Engineer: The target is an HTH merR-type domain-containing protein from Actinomycetes.

Target sequence: MTAGLRPGEVAAAAGVNPQTLRYYERRGLVTEPARTNGGHRLYPPQTVTLLRVIKTAQRLGFTLDEVADLLEAATHRHGRRRHASPGLRARAEAKLGEVEQKIAELCVIRDTLREAVTAGCDDLVACAASPACPLPFEGLAVRPAQATGGCCAGGDTPC

Starting minibinder: GMGEVRRALRELNRAGIERPDMSEDEMFDAALEAAERAHAAMGLDEYEEAMAAARRIVGNPRLRETFMNLLQAMYQDKVLRNQ

Predicted complex (target, then binder):
């Protein structure tokens, strides 16, 4: 009985504006919809799910080109070389590694700032002269936190 | 740069003045063309200036809103490409 959804209905259900839906169409992420006798676009309800997938992938850090590749791999193989495009698992593993690297870097920054605050570092020149100051004035070498190997090394808790 | 962005916006504004009866599809196509030109010329740090320029330059509210929504979507993707 469901005849399809108008652009505004699809966009609202997925939390995007209708121009973004039209843009995804133009980018080939969404198949061009059928039209009514009056020329209005009608989308299958599955389009809402597809838009949520696109939004989620972007939130996870995938570009629209990467999303297009993921969607293409899920439905069809590229004609040039089979298995040339990594599937979702391989791309997610790569993205996870990138995220874990960023978390580790932020944990070092957090620990360094925490130590500087505790040490009362108010004067950058005086702090740079003090061996107790944890700020990385000597390049990328950052004094390890007092609990070396804590928050970020194990990966057991978010830093 | 912003010079190219403002040129695209002026051309979009002129289209709106010359054809006030554009259909929704025609407005989308005109706004998309302008947004693609602006996005290609715009640096990451010029996004807010480009949006402010659109509010000042494009008189037709439907064209203005369409352009701004499209540029926002393109900008989101541009940010991800640079991470």
């Amino acid at each position: 009985m469901t005849a399809g959804l108008r652009p505004g209905e699809v966009a609202a259900a997925a939390g995007v504006n209708p121009q973004t839906l039209r843009y995804y169409e133009r980018r080939g992420l969404v198949t061009e919809p059928a039209r009514t006798n009056g020329g209005h676009r009608l989308y299958p309800p599955q389009t809402v799910t597809l838009l949520r997938v696109i939004k989620t992938a972007q939130r996870l850090g995938f570009t629209l080109d990467e999303v297009a590749d993921l969607l293409e791999a899920a439905t069809h193989r590229h004609g040039r070389r089979r298995h040339a495009s990594p599937g979702l698992r391989a791309r997610a593993e790569a993205k996870l590694g990138e995220v874990e690297q960023k978390i580790a870097e932020l944990c070092v920054i957090r620990d360094t700032l925490r130590e500087a605050v505790t040490a009362g570092c108010d004067d950058l020149v005086a702090c740079a002269a003090s061996p107790a100051c944890p700020l990385p004035f000597e390049g990328l070498a950052v004094r390890p936190a007092q609990a070396t190997g804590g928050c970020c090394a194990g990966g057991d808790t978010p830093c | 740069g912003m010079g190219e962005v403002r040129r695209a916006l002026r051309e979009l504004n002129r289209a709106g003045i010359e054809r006030p009866d554009m259909s929704e599809d025609e407005m989308f196509d005109a706004a998309l063309e302008a947004a693609e030109r602006a996005h290609a010329a715009m640096g990451l740090d010029e996004y807010e200036e480009a949006m402010a320029a659109a509010r000042r330059i494009v008189g037709n509210p439907r064209l203005r809103e369409t352009f701004m929504n499209l540029l926002q979507a393109m900008y989101q993707d541009k940010v991800l490409r640079n991470q």

Analyst: All structures and binding effects here are computed estimates that experiments would need to confirm.

Engineer: What is your verdict on the binder mutation A73V?

Analyst: Neutral; predicted binding is flat. In the binder's helix 4, Ala73 rests against target Tyr23. Valine also reaches target Thr20, but binder Asn69 loses its hydrogen bond to target Gln19, perhaps cancelling the gain. The starting design remains our reference, the best so far.

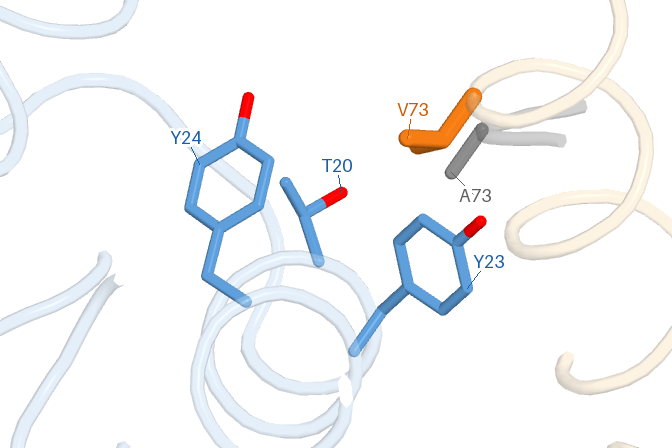
A73V beside Thr20, Tyr23 and Tyr24, with the old side chain gray, the new one orange and target residues blue. Here and below, any dashes link polar atoms that lie close in one sampled model; the description keeps to bonds found in a majority of the models.

Engineer: Does binding get worse or better with D29H+A30V?

Analyst: Better, the prediction says, so this becomes the reference. In helix 2, Asp29 gives up a salt bridge to target Arg26, while neither His29 nor either residue at 30 holds a lasting target contact. The contacts don't explain the gain, and neither mutation can take sole credit.

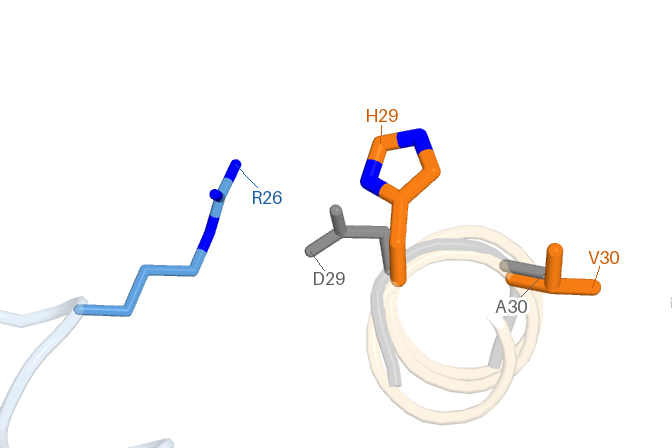
D29H+A30V with target Arg26.

Engineer: Is the effect of F28L+M74Q on affinity positive, negative or null?

Analyst: Strongly negative, as modelled. Binder Phe28 in helix 2 lies against target Arg22, and Met74 in helix 4 against target Tyr23. The variant cannot be placed reliably. Lost hydrophobic packing at either site could be responsible.

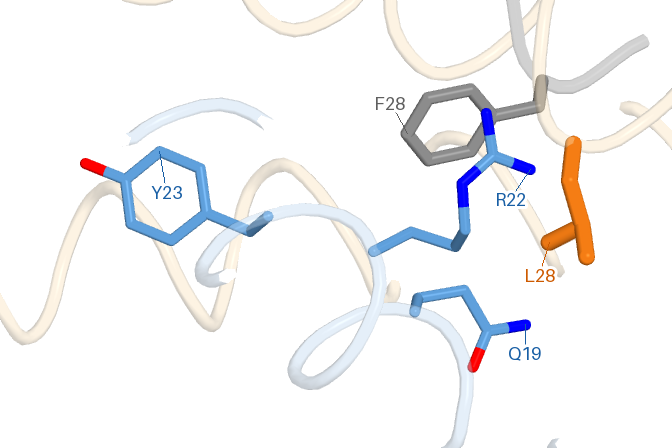
F28L with target Gln19, Arg22 and Tyr23.

Engineer: Does N69D+R81M hold the target more firmly than the reference does?

Analyst: No, far less firmly in the prediction. Binder Asp69 still touches target Asn17 and Gln19 but lacks asparagine's hydrogen bond to Gln19. Replacing Arg81 in helix 4 removes a like charge near target Arg27, but also packing on target Thr63 and a salt bridge to Asp65. Met81 instead meets target Glu98, and binder Gln83 gains a backbone hydrogen bond to target Lys102, apparently too little compensation.

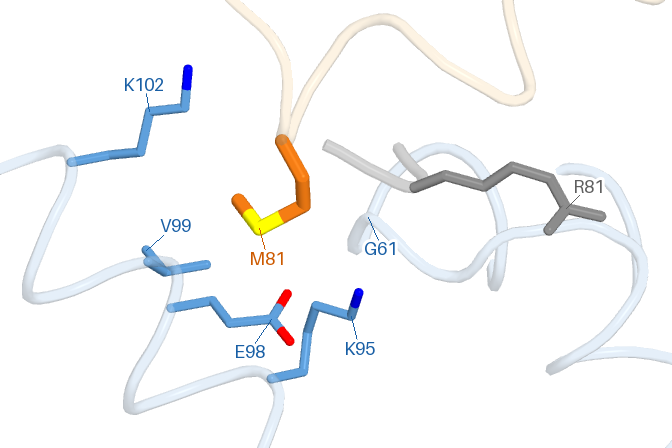
R81M with target Gly61, Lys95, Glu98, Val99 and Lys102, the old binder laid onto the new pose.

Engineer: How would you judge Q76E?

Analyst: Unfavourable; computed binding goes down. Gln76 in helix 4 only grazes target Gln58, whereas glutamate forms a salt bridge with target Lys55. That looks helpful, so the contacts leave the loss unexplained.

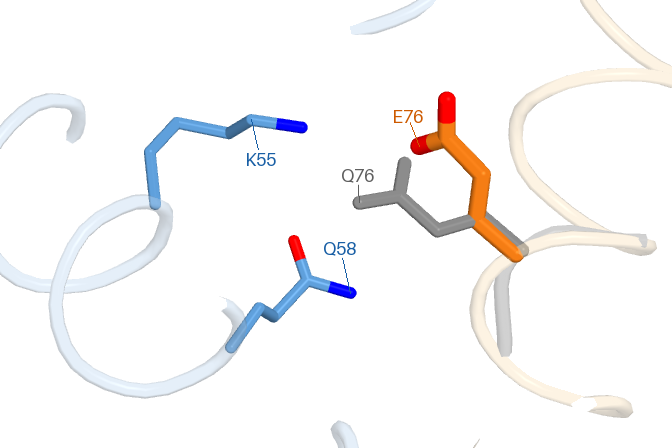
Q76E with target Lys55 and Gln58.

Engineer: Is binding better or worse with N69T+Q83R?

Analyst: Worse, by prediction. Binder Thr69 keeps the packing but not the hydrogen bond to target Gln19, and binder Leu70 loses contact with that glutamine. At the binder's tail, Gln83 hydrogen-bonds to the backbone of target Gly61; arginine instead sits near target Lys102, where repulsion is plausible. Either mutation could hurt.

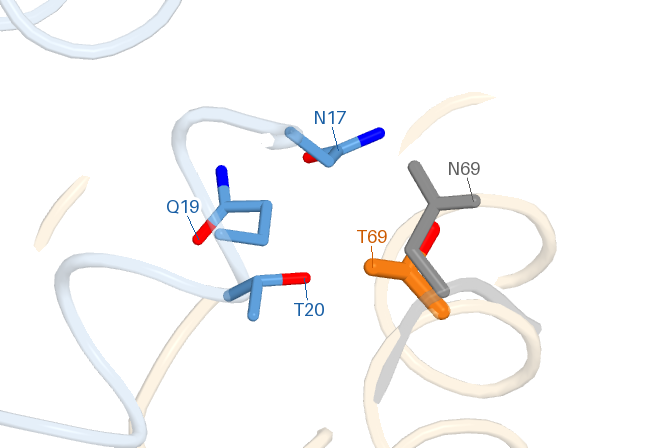
N69T with target Asn17, Gln19 and Thr20.

Engineer: What effect does Q76S+D77N have on affinity?

Analyst: A negative one, as computed. Serine, like glutamine, just brushes target Gln58. Asp77 in helix 4 pairs with target Arg27 and grips target Leu64 through packing and a backbone hydrogen bond; neutral Asn77 lies against target Arg59 instead. The binder shifts, gaining some packing but losing salt bridges to target Arg35 and Asp65. Asp77 may anchor the pose, though this step doesn't isolate it.

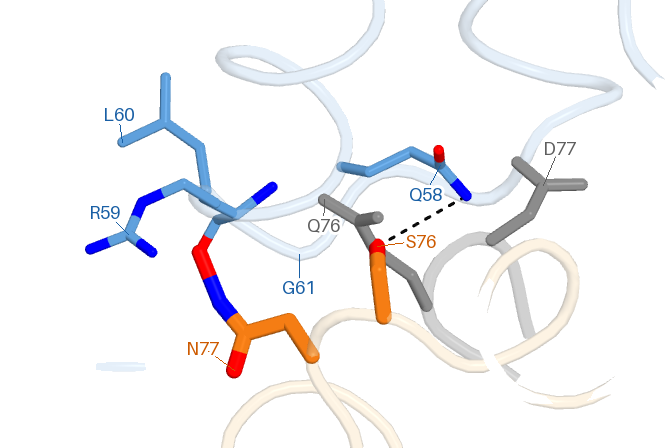
Q76S+D77N with target Gln58, Arg59, Leu60 and Gly61, the old binder laid onto the new pose.

Engineer: Is the target bound more firmly with F28D?

Analyst: No, much less firmly, according to the prediction, and no dependable pose emerges. An acid might seem a natural partner for target Arg22, but the binder probably needs the broad nonpolar surface that Phe28 lays against it.

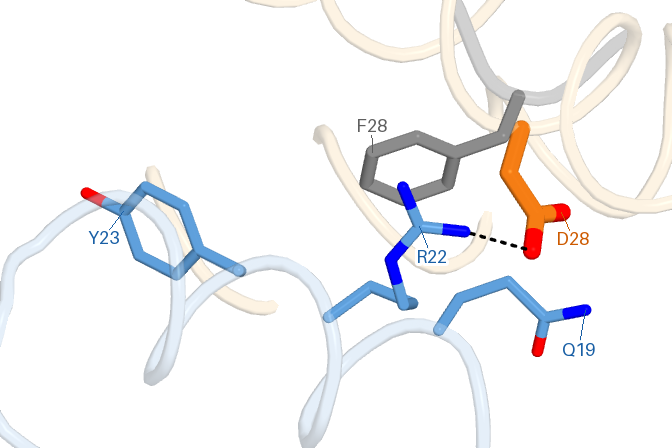
F28D with target Gln19, Arg22 and Tyr23.

Engineer: What verdict does A73V get now, on top of D29H+A30V?

Analyst: Neutral again; modelled binding is about level. Valine touches target Tyr23 as alanine does, while binder Asp25 loses its salt bridge to target Arg35. The extra bulk seems tolerated without benefit, so alanine stays.

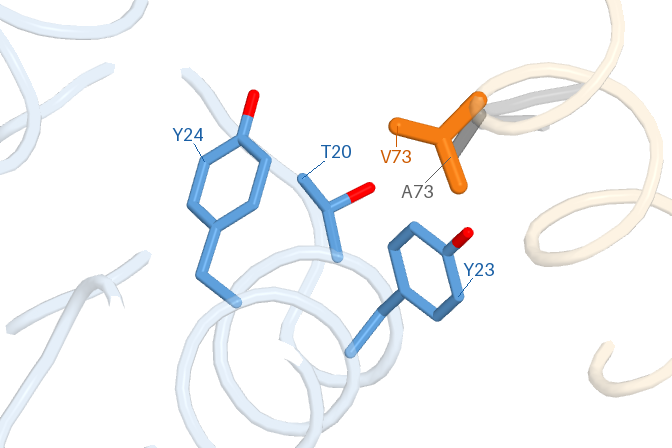
A73V with target Thr20, Tyr23 and Tyr24.

Engineer: Does E24D+L70I make binding worse or better?

Analyst: Neither is expected. In helix 2, both acids at 24 only skim target Arg22. In helix 4, Leu70 nestles against target Gln19 and Tyr23, which isoleucine scarcely reaches. That looser fit appears to cost little, and the reference stands.

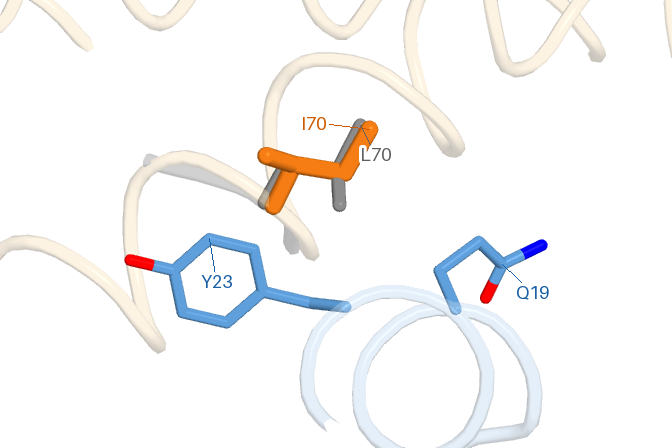
L70I with target Gln19 and Tyr23.

Engineer: Is Q76D positive, negative or null for affinity?

Analyst: Negative, in the model. The light touch on target Gln58 disappears, though binder Gln83 gains a backbone hydrogen bond to target Lys102. Both acids have now done worse at binder position 76, suggesting that negative charge is unwelcome there.

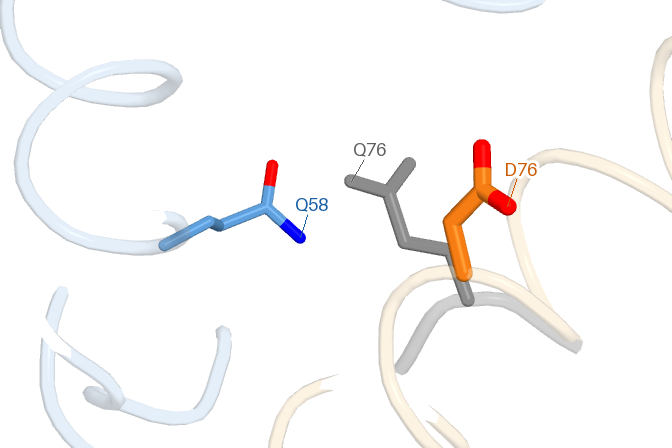
Q76D with target Gln58.

Engineer: Does N69G give a firmer hold than the reference?

Analyst: No, a weaker one is predicted. Glycine has no side chain to reproduce asparagine's packing and hydrogen bond, so it hardly meets target Asn17 and Gln19. Binder Leu70 also comes away from target Gln19. Glycine's flexibility may additionally weaken helix 4.

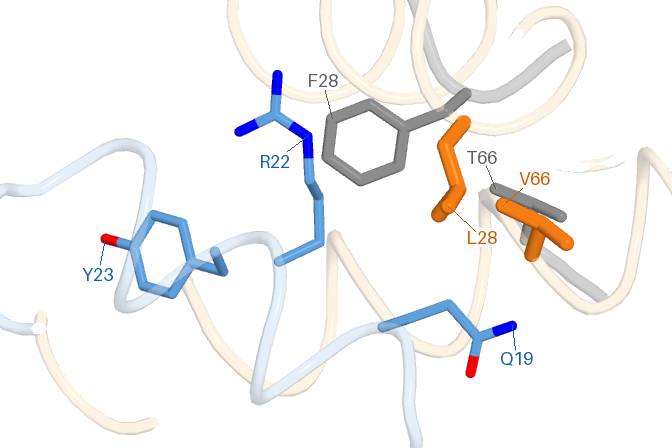
F28L+T66V with target Gln19, Arg22 and Tyr23.

Engineer: And your verdict on F28L+T66V, the step just before N69G?

Analyst: Unfavourable; predicted binding falls. Leu28 keeps the contact with target Arg22 and adds Gln19, which Val66 in helix 4 touches as threonine does. However, binder Asp25 loses its bridge to target Arg22, and binder Leu70 leaves target Tyr23. Leucine may substitute poorly for the flat ring, but valine could contribute.

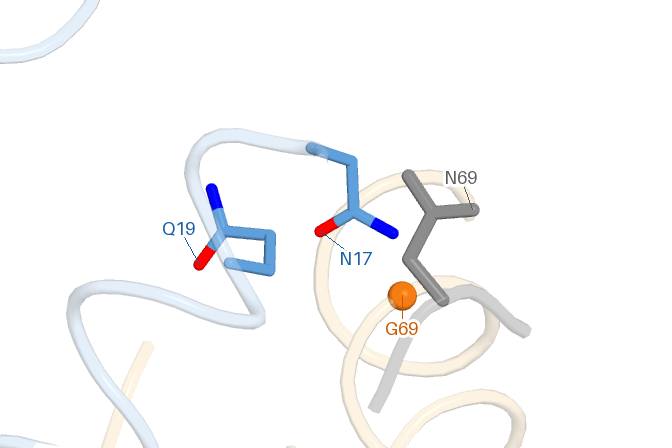
N69G with target Asn17 and Gln19.

Engineer: Better or worse with D25I+M74K?

Analyst: Far worse, as computed, with no trustworthy pose. Asp25 in helix 2 bridges target Arg22, Arg35 and Arg41, which isoleucine cannot do. Lysine puts a charge where binder Met74 meets target Tyr23. Either change could explain the drop.

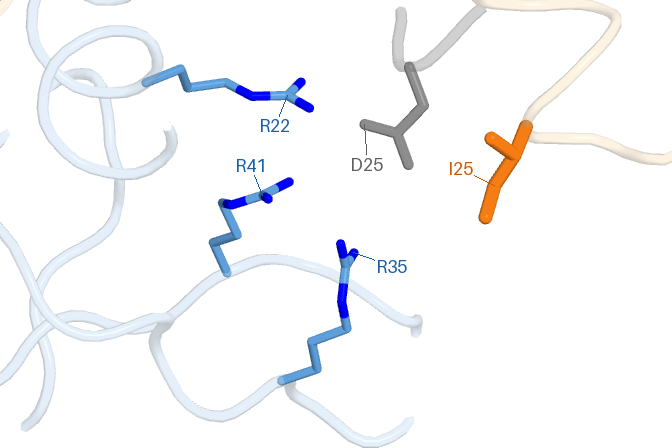
D25I with target Arg22, Arg35 and Arg41, the variant laid onto the earlier design's pose.

Engineer: What is the effect of T66Y on affinity?

Analyst: Positive, by prediction, and it joins the reference. Tyrosine lies against target Gln19 as threonine does, while binder Asn69 stops packing there. The ring may cover the glutamine's flat amide more fully.

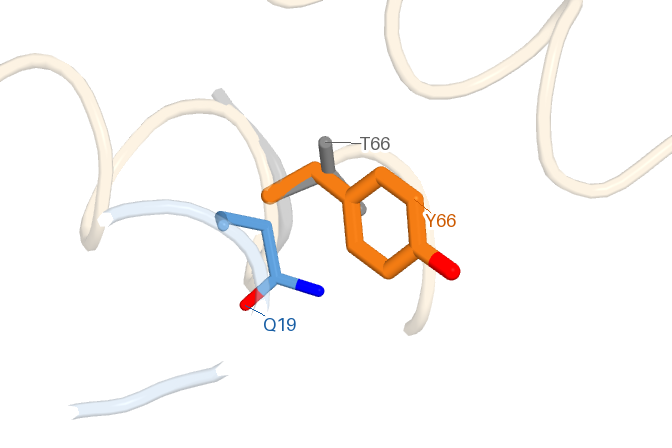
T66Y with target Gln19.

Engineer: Does H29D+H39I leave the target bound more firmly?

Analyst: Yes, more firmly in the model, and both mutations carry forward. Asp29 restores the salt bridge to target Arg26, while position 39 in helix 2 has no persistent target contact before or after. Binder Asn69 regains packing on target Gln19, and binder Arg81 loses its bridge to target Asp65. The restored charge pair may help, but an earlier step improved while removing it, so Ile39 may matter indirectly.

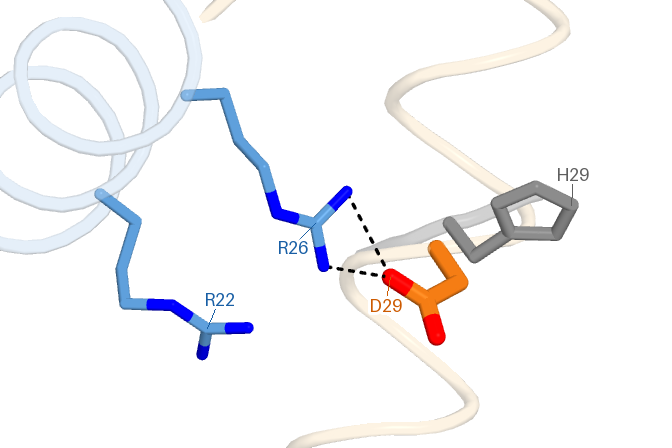
H29D with target Arg22 and Arg26.

Engineer: What verdict would you give F28M+A34V?

Analyst: Neutral; expected binding is flat, so neither is kept. Met28 retains phenylalanine's contacts with target Gln19 and Arg22 but not Arg26, and position 34 in helix 2 stays off the interface. Binder Asp29 switches to target Arg22, binder Glu36 takes over target Arg26, and binder Leu70 loses target Tyr23. Long, flexible methionine seems a workable substitute here.

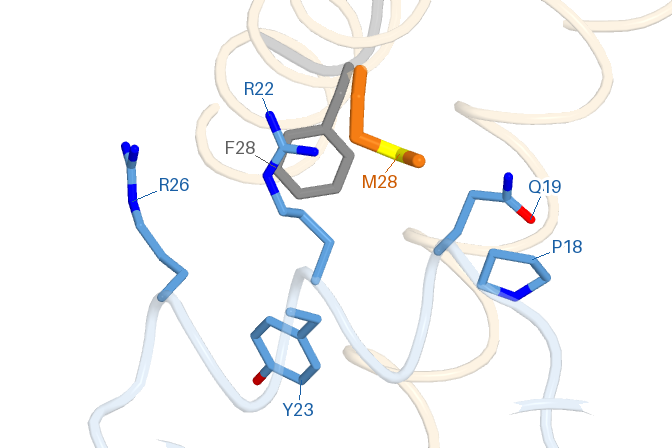
F28M with target Pro18, Gln19, Arg22, Tyr23 and Arg26.

Engineer: Does binding improve or worsen with D29N+Y66W?

Analyst: Most likely neither, going by the prediction, so the reference holds. Asn29 replaces the salt bridge to target Arg26 with a hydrogen bond. Tryptophan covers target Gln19 as tyrosine does, though binder Phe28 loses that contact. Both mutations appear to preserve enough of the old chemistry.

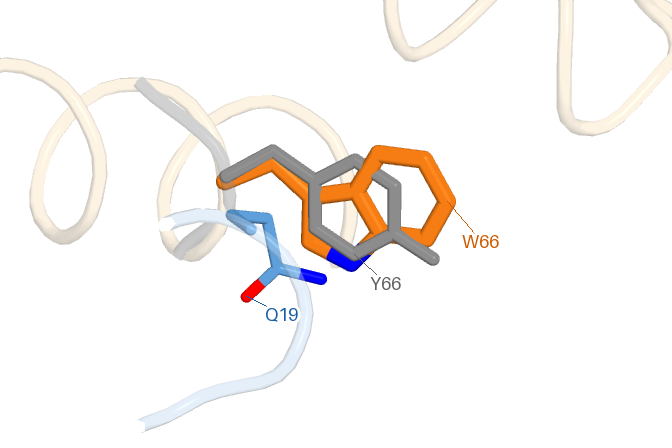
Y66W with target Gln19.

Engineer: Which design is best overall?

Analyst: The one carrying A30V+H39I+T66Y, with Asp29 restored. It is predicted to bind far better than the start, with a confidently modelled interface. Of its mutations, only T66Y shows its benefit in isolation.

Final sequence: GMGEVRRALRELNRAGIERPDMSEDEMFDVALEAAERAIAAMGLDEYEEAMAAARRIVGNPRLREYFMNLLQAMYQDKVLRNQ

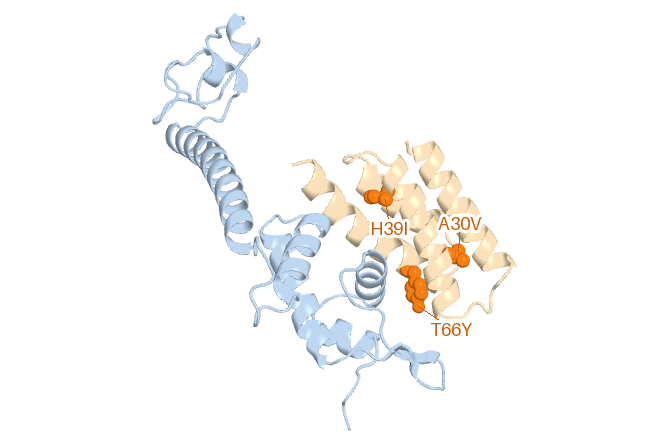
The final complex, with the target pale blue, the binder pale orange and side chains that differ from the start as orange spheres.

Engineer: What does this target want from a binder?

Analyst: On helix 2, the predictions favour aspartate at 25 facing target Arg22, Arg35 and Arg41, and phenylalanine, or possibly methionine, at 28 against Arg22. Binder Asp29 and Leu32 meet target Arg26, although position 29 seems forgiving.

On helix 4, they favour an aromatic ring at 66 and hydrogen-bonding asparagine at 69 around target Gln19. Nonpolar residues at 70, 73 and 74 surround target Tyr23. Binder Asp77 engages target Arg27 and the Leu64 backbone, while binder Leu80 and Arg81 lie against target Thr63.

They disfavour aspartate at 28, acids at 76 and glycine at 69. Paired mutations also caution, less conclusively, against leucine at 28, polar or charged residues at 74, and removing the binder's Asp25, Asp77 or Arg81.